# A helical minibinder against a bacterial acetyltransferase

A tryptophan on a loop, beside a set of strands bordered by charged residues, marks this site on bacterial ribosomal-protein-alanine N-acetyltransferase. The binder is a helical protein of 86 residues. All structures and outcomes here come from computation, and none has been measured.

Target sequence: MSEESWGEPTPGAFGQGLTVRRARPEDLDAIMAVETRAHHHPWQRESFAREFTLEWSRIWVVCADDEIAGFLAFWRVLDELHILDVAVHPDFQRRGIARALLQMLLALGQAHEVVAVLLEVRVSNAPALGLYKSLGFKRMGRRKRYYEDGEDAWVMCAELG

Starting binder: SNPLDIVKAQMGKPPHTMLREFQAVLHHIIREHVNSKDGKEKAFLARNLEKLAKMAEDYFNAHGESDLLAEFNVQVEKARKIVAKN

That tryptophan is target W56. Binder helix 2 lies across it and the strand residues W75 and V77, with helix 1 also reaching W56 and helix 4 facing target D79, E80 and R143. Each trial makes one replacement in the parent sequence, meaning the best design so far, and is compared with it.

## The flanking helices

Trial 1 makes Q10→S in binder helix 1, where the glutamine only grazes target R50. In this variant, predicted recognition of the target is poorer, and Q10 stays. The complex cannot be modelled with confidence, and so light an original contact does little to explain the loss.

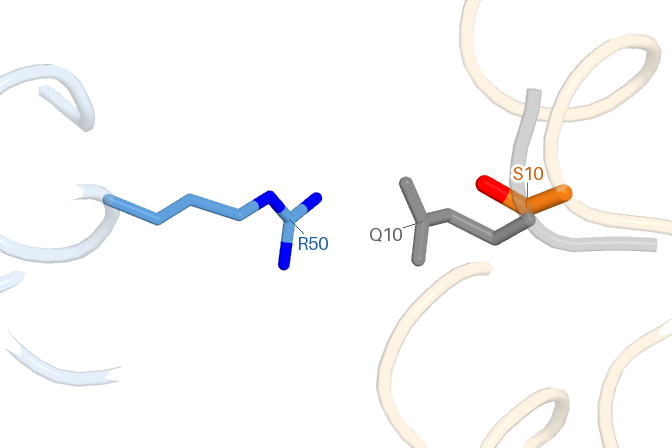
Q10→S near target R50, with the old side chain gray, the new one orange and target residues blue. The close-ups each come from a single predicted structure, whose polar contacts are dashed; some don't hold up in repeat predictions, and the text doesn't count them.

Trial 2 makes E71→Y in helix 4, replacing a glutamate that forms a salt bridge with target R143. Owing to this replacement, the complex is predicted to weaken greatly, so E71 is kept. No reliable pose emerges. Tyrosine both removes a charge and adds a large ring, and that ring may be hard to accommodate here.

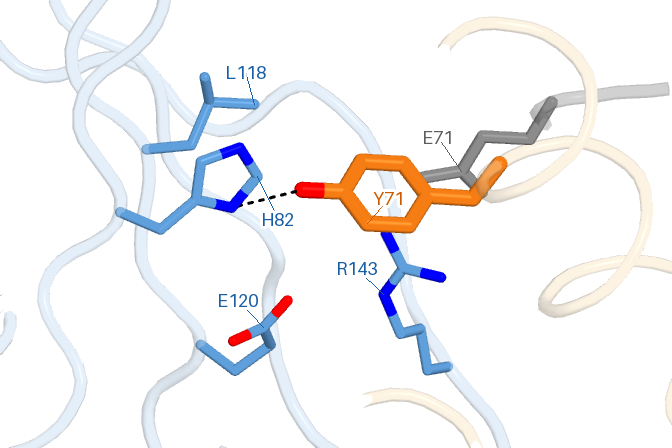
E71→Y with target H82, L118, E120 and R143.

## Helix 2 and the tryptophan patch

Trial 3 makes A24→I, where the binder's alanine rests against target W56 and W75. Against the target, the isoleucine form is predicted to perform far worse than the parent sequence, and it is dropped. Its placement is uncertain, but a branched side chain probably needs more room than the tryptophans leave.

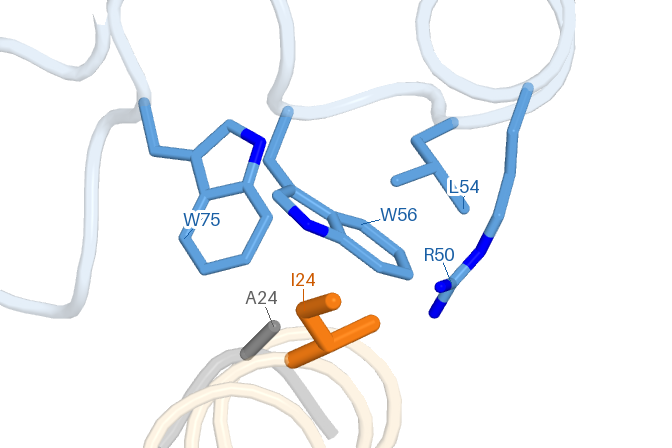
A24→I with target R50, L54, W56 and W75.

Trial 4 makes A24→S at the same spot against the target tryptophans. This variant is expected to bind much less strongly, and alanine remains. Again there is no trustworthy pose. Serine adds only a hydroxyl, which suggests that even a little extra volume is costly, perhaps more so when a polar group must shed its water.

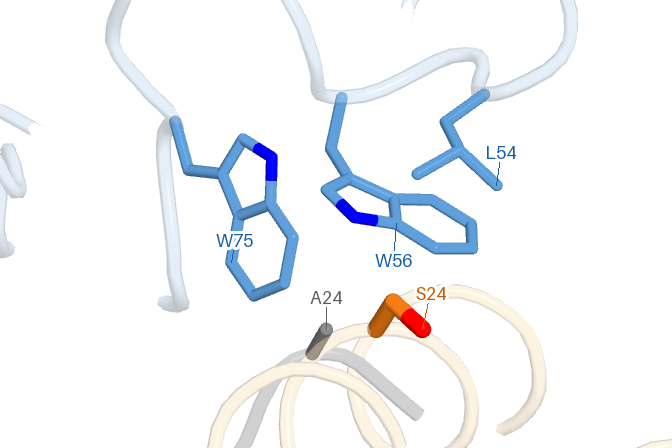
A24→S with target L54, W56 and W75.

Trial 5 makes H27→Y. The binder's histidine lies against target R76, V77 and L78 and hydrogen-bonds to the L78 backbone. In the tyrosine variant, predicted recognition is intact and about equal, so the parent sequence stands. The new ring covers the same residues without the hydrogen bond, while binder H16 loses contact with target R143. Ring packing may therefore matter more here than that bond.

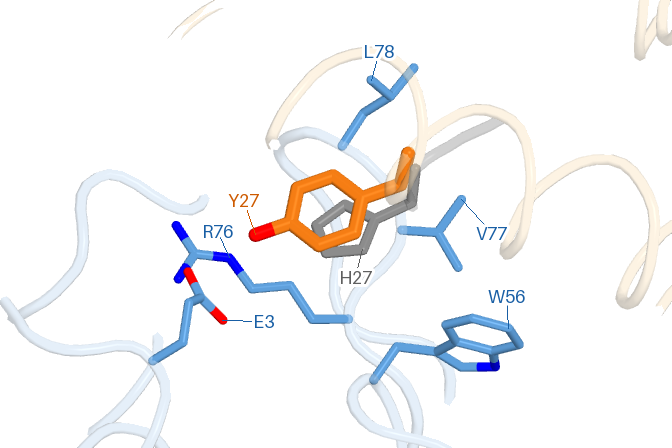
H27→Y with target E3, W56, R76, V77 and L78.

Trial 6 makes E32→L, at a helix 2 position with no lasting target contact. With this replacement, the modelled complex strengthens, and L32 enters the parent sequence. Leucine makes no steady contact either, so the interface does not explain the gain. It may stabilize the helix or usefully reduce the binder's negative charge.

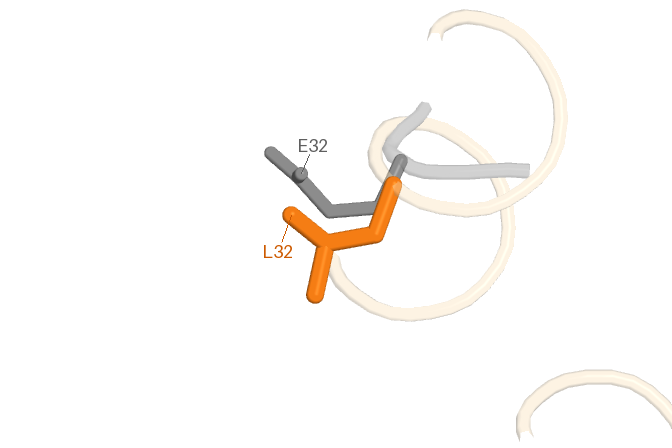
E32→L, with no target residue close enough to be drawn.

Trial 7 makes H28→F, replacing a binder histidine that leans on target W56. The phenylalanine form is predicted to perform worse than the parent sequence, and H28 stays. The new ring touches target E55 as well as W56. One possible reason for the loss is that a wholly nonpolar ring suits an acidic neighbour less well than histidine does.

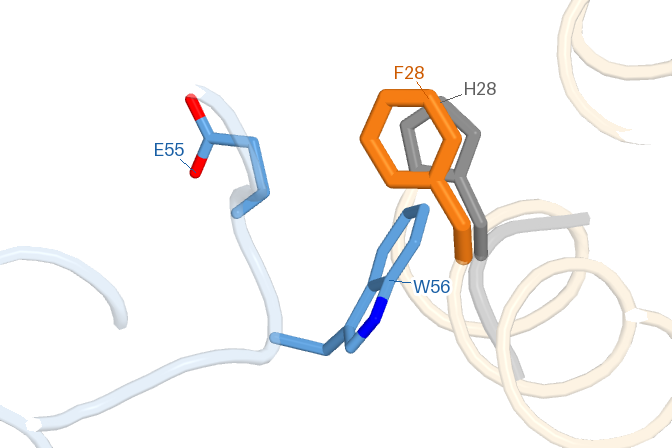
H28→F with target E55 and W56.

Trial 8 makes H27→V, returning to the histidine that spans target R76, V77 and L78. The variant is expected to bind far less strongly and is set aside. Valine touches target W56 and V77 but gives up R76, L78 and the backbone hydrogen bond.

The effects spread: binder I6, H16 and Q23 lose their packing against target W56, R143 and V77, respectively, while binder R20, R31 and K78 gain contacts with target H82, E55 and D79. Since tyrosine is tolerated without the hydrogen bond, the likelier cause is that a short, branched side chain cannot fill in for a ring, and the binder settles differently.

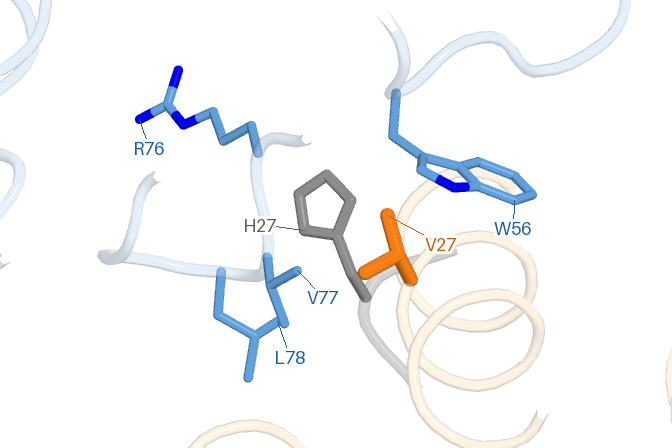
H27→V with target W56, R76, V77 and L78.

## The charged rim and the target's L78 loop

Trial 9 makes E21→Q in helix 2, where the glutamate pairs with target R50 in a salt bridge. In this variant, computed recognition is much poorer, and E21 is retained. No dependable pose is available. Because glutamine has nearly the same shape without the charge, the result points to a need for a negative group opposite the arginine.

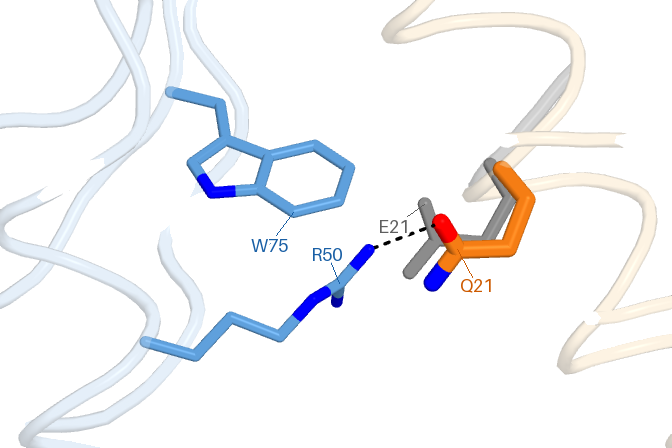
E21→Q with target R50 and W75.

Trial 10 makes L26→W, at a helix 2 leucine that just brushes target L78. Owing to the replacement, the complex is predicted to weaken sharply, and leucine stays. The variant cannot be placed with confidence. With so little target contact to lose, the large indole may instead disturb packing among the binder's own helices.

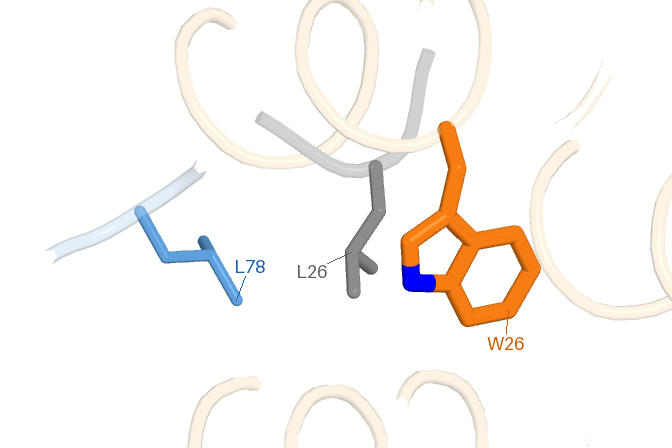
L26→W with target L78.

Trial 11 makes E71→D, shortening the helix 4 side chain that pairs with target R143. The aspartate form is predicted to perform worse than the parent sequence and is not kept. The salt bridge survives, so charge pairing alone does not account for the result. Aspartate's lower helix propensity, or a less comfortable geometry, could be responsible.

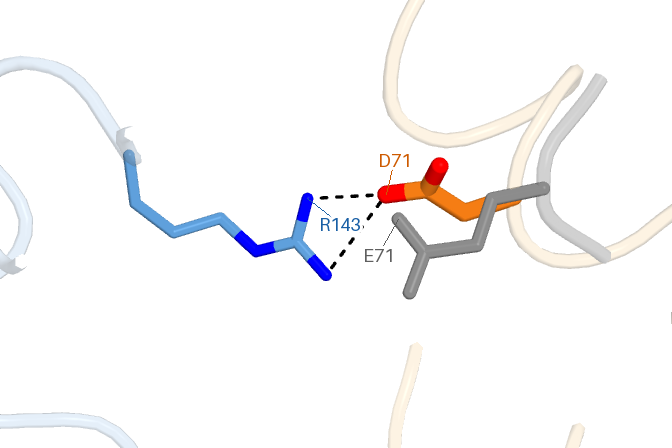
E71→D with target R143.

Trial 12 makes K78→A in helix 4, where the binder's lysine forms a salt bridge with target D79. The variant is expected to bind much less strongly, so lysine remains. Its pose is unresolved, but alanine offers neither reach nor positive charge, and the target's acidic D79 and E80 plausibly call for both.

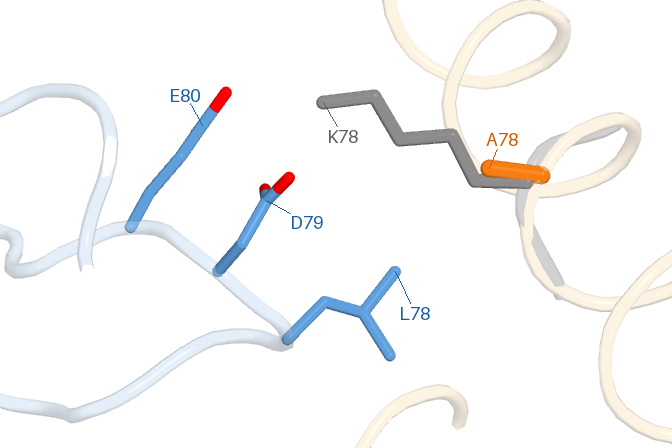
K78→A, laid onto the earlier design's pose, with target L78, D79 and E80.

## The surface of target W56 and W75

Trial 13 makes A24→G, removing the binder methyl group that sits against target W56 and W75. In the glycine variant, predicted recognition is far better, and G24 joins L32 in the parent sequence. Glycine hardly contacts either tryptophan, while binder H27 gains packing against target W56 and loses it against L78.

Glycine usually destabilizes a helix, but here it may let helix 2 settle closer to the target. This fits the losses with isoleucine and serine: the space seems so tight that even alanine crowds it.

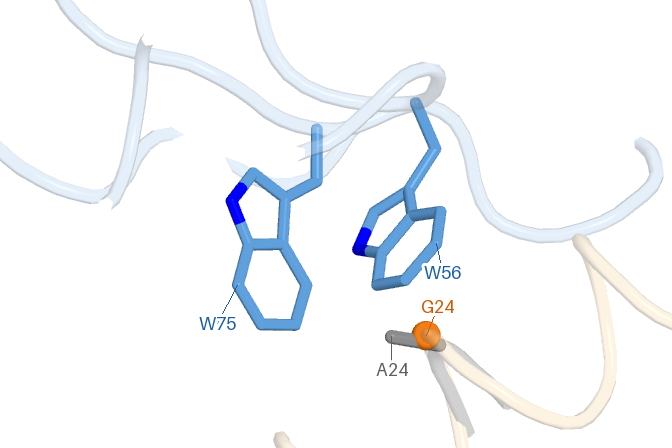
A24→G with target W56 and W75.

## Around target R143

Trial 14 makes E71→I, again at the binder's salt bridge to target R143. With isoleucine, the modelled complex holds about as well as before, and the parent sequence keeps E71. The new side chain only skims R143, so the bridge appears dispensable, at least with G24 and L32 present. The tyrosine and aspartate results may thus reflect shape or helix stability more than charge.

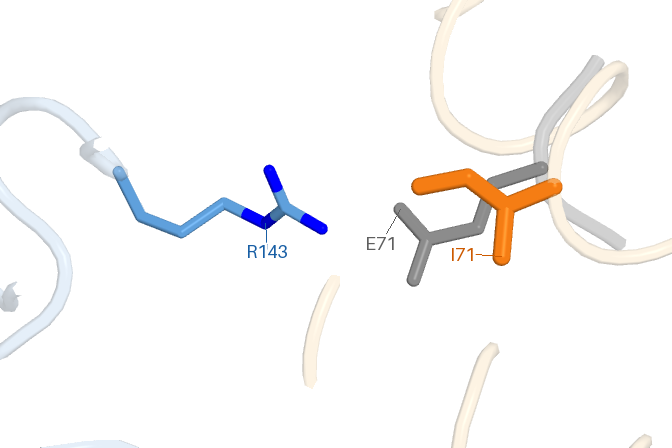
E71→I with target R143.

Trial 15 makes H16→Y in helix 2, where the histidine rests on target R143 and Y146. Against the target, the tyrosine form is predicted to perform better than the parent sequence, and it is carried forward. It preserves that packing and adds a hydrogen bond to the backbone of target K144. The longer side chain probably helps by bringing a hydroxyl within reach of the loop while keeping a ring in place.

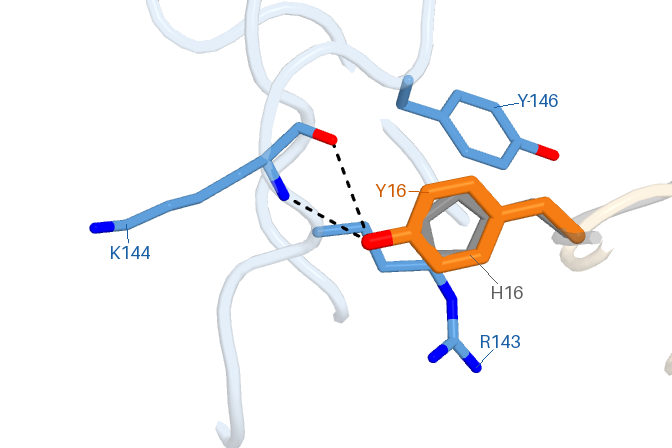
H16→Y with target R143, K144 and Y146.

## The interface as a whole

The best design overall combines E32→L, A24→G and H16→Y. It is predicted to bind far better than the start, and its interface is modelled with confidence.

Final binder: SNPLDIVKAQMGKPPYTMLREFQGVLHHIIRLHVNSKDGKEKAFLARNLEKLAKMAEDYFNAHGESDLLAEFNVQVEKARKIVAKN

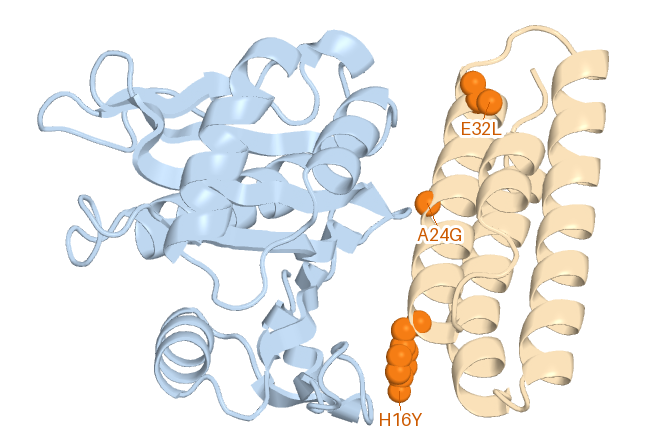
The final complex, with the target pale blue, the binder pale orange and the side chains that differ from the start as orange spheres.

The predictions favor a binder whose helix 2 fits closely over the target tryptophans, with glycine at position 24, a ring such as histidine or tyrosine at 27, and histidine over phenylalanine at 28. They also favor tyrosine at binder position 16, reaching the target backbone, and leucine at 32, although it has no steady target contact. Binder R20 lies against target W75 and L84, pairs with E120 and hydrogen-bonds to Y146. It looks central, but no trial tests it.

At the rim, the predictions favor an acid at binder position 21 opposite target R50, and lysine at binder position 78 opposite target D79 and E80. Binder position 71 accepts glutamate or isoleucine. The binder replacements to avoid, on this computed evidence, are added bulk at 24, tryptophan at 26, valine at 27, serine at 10, tyrosine or aspartate at 71, and loss of the charge at 21 or 78.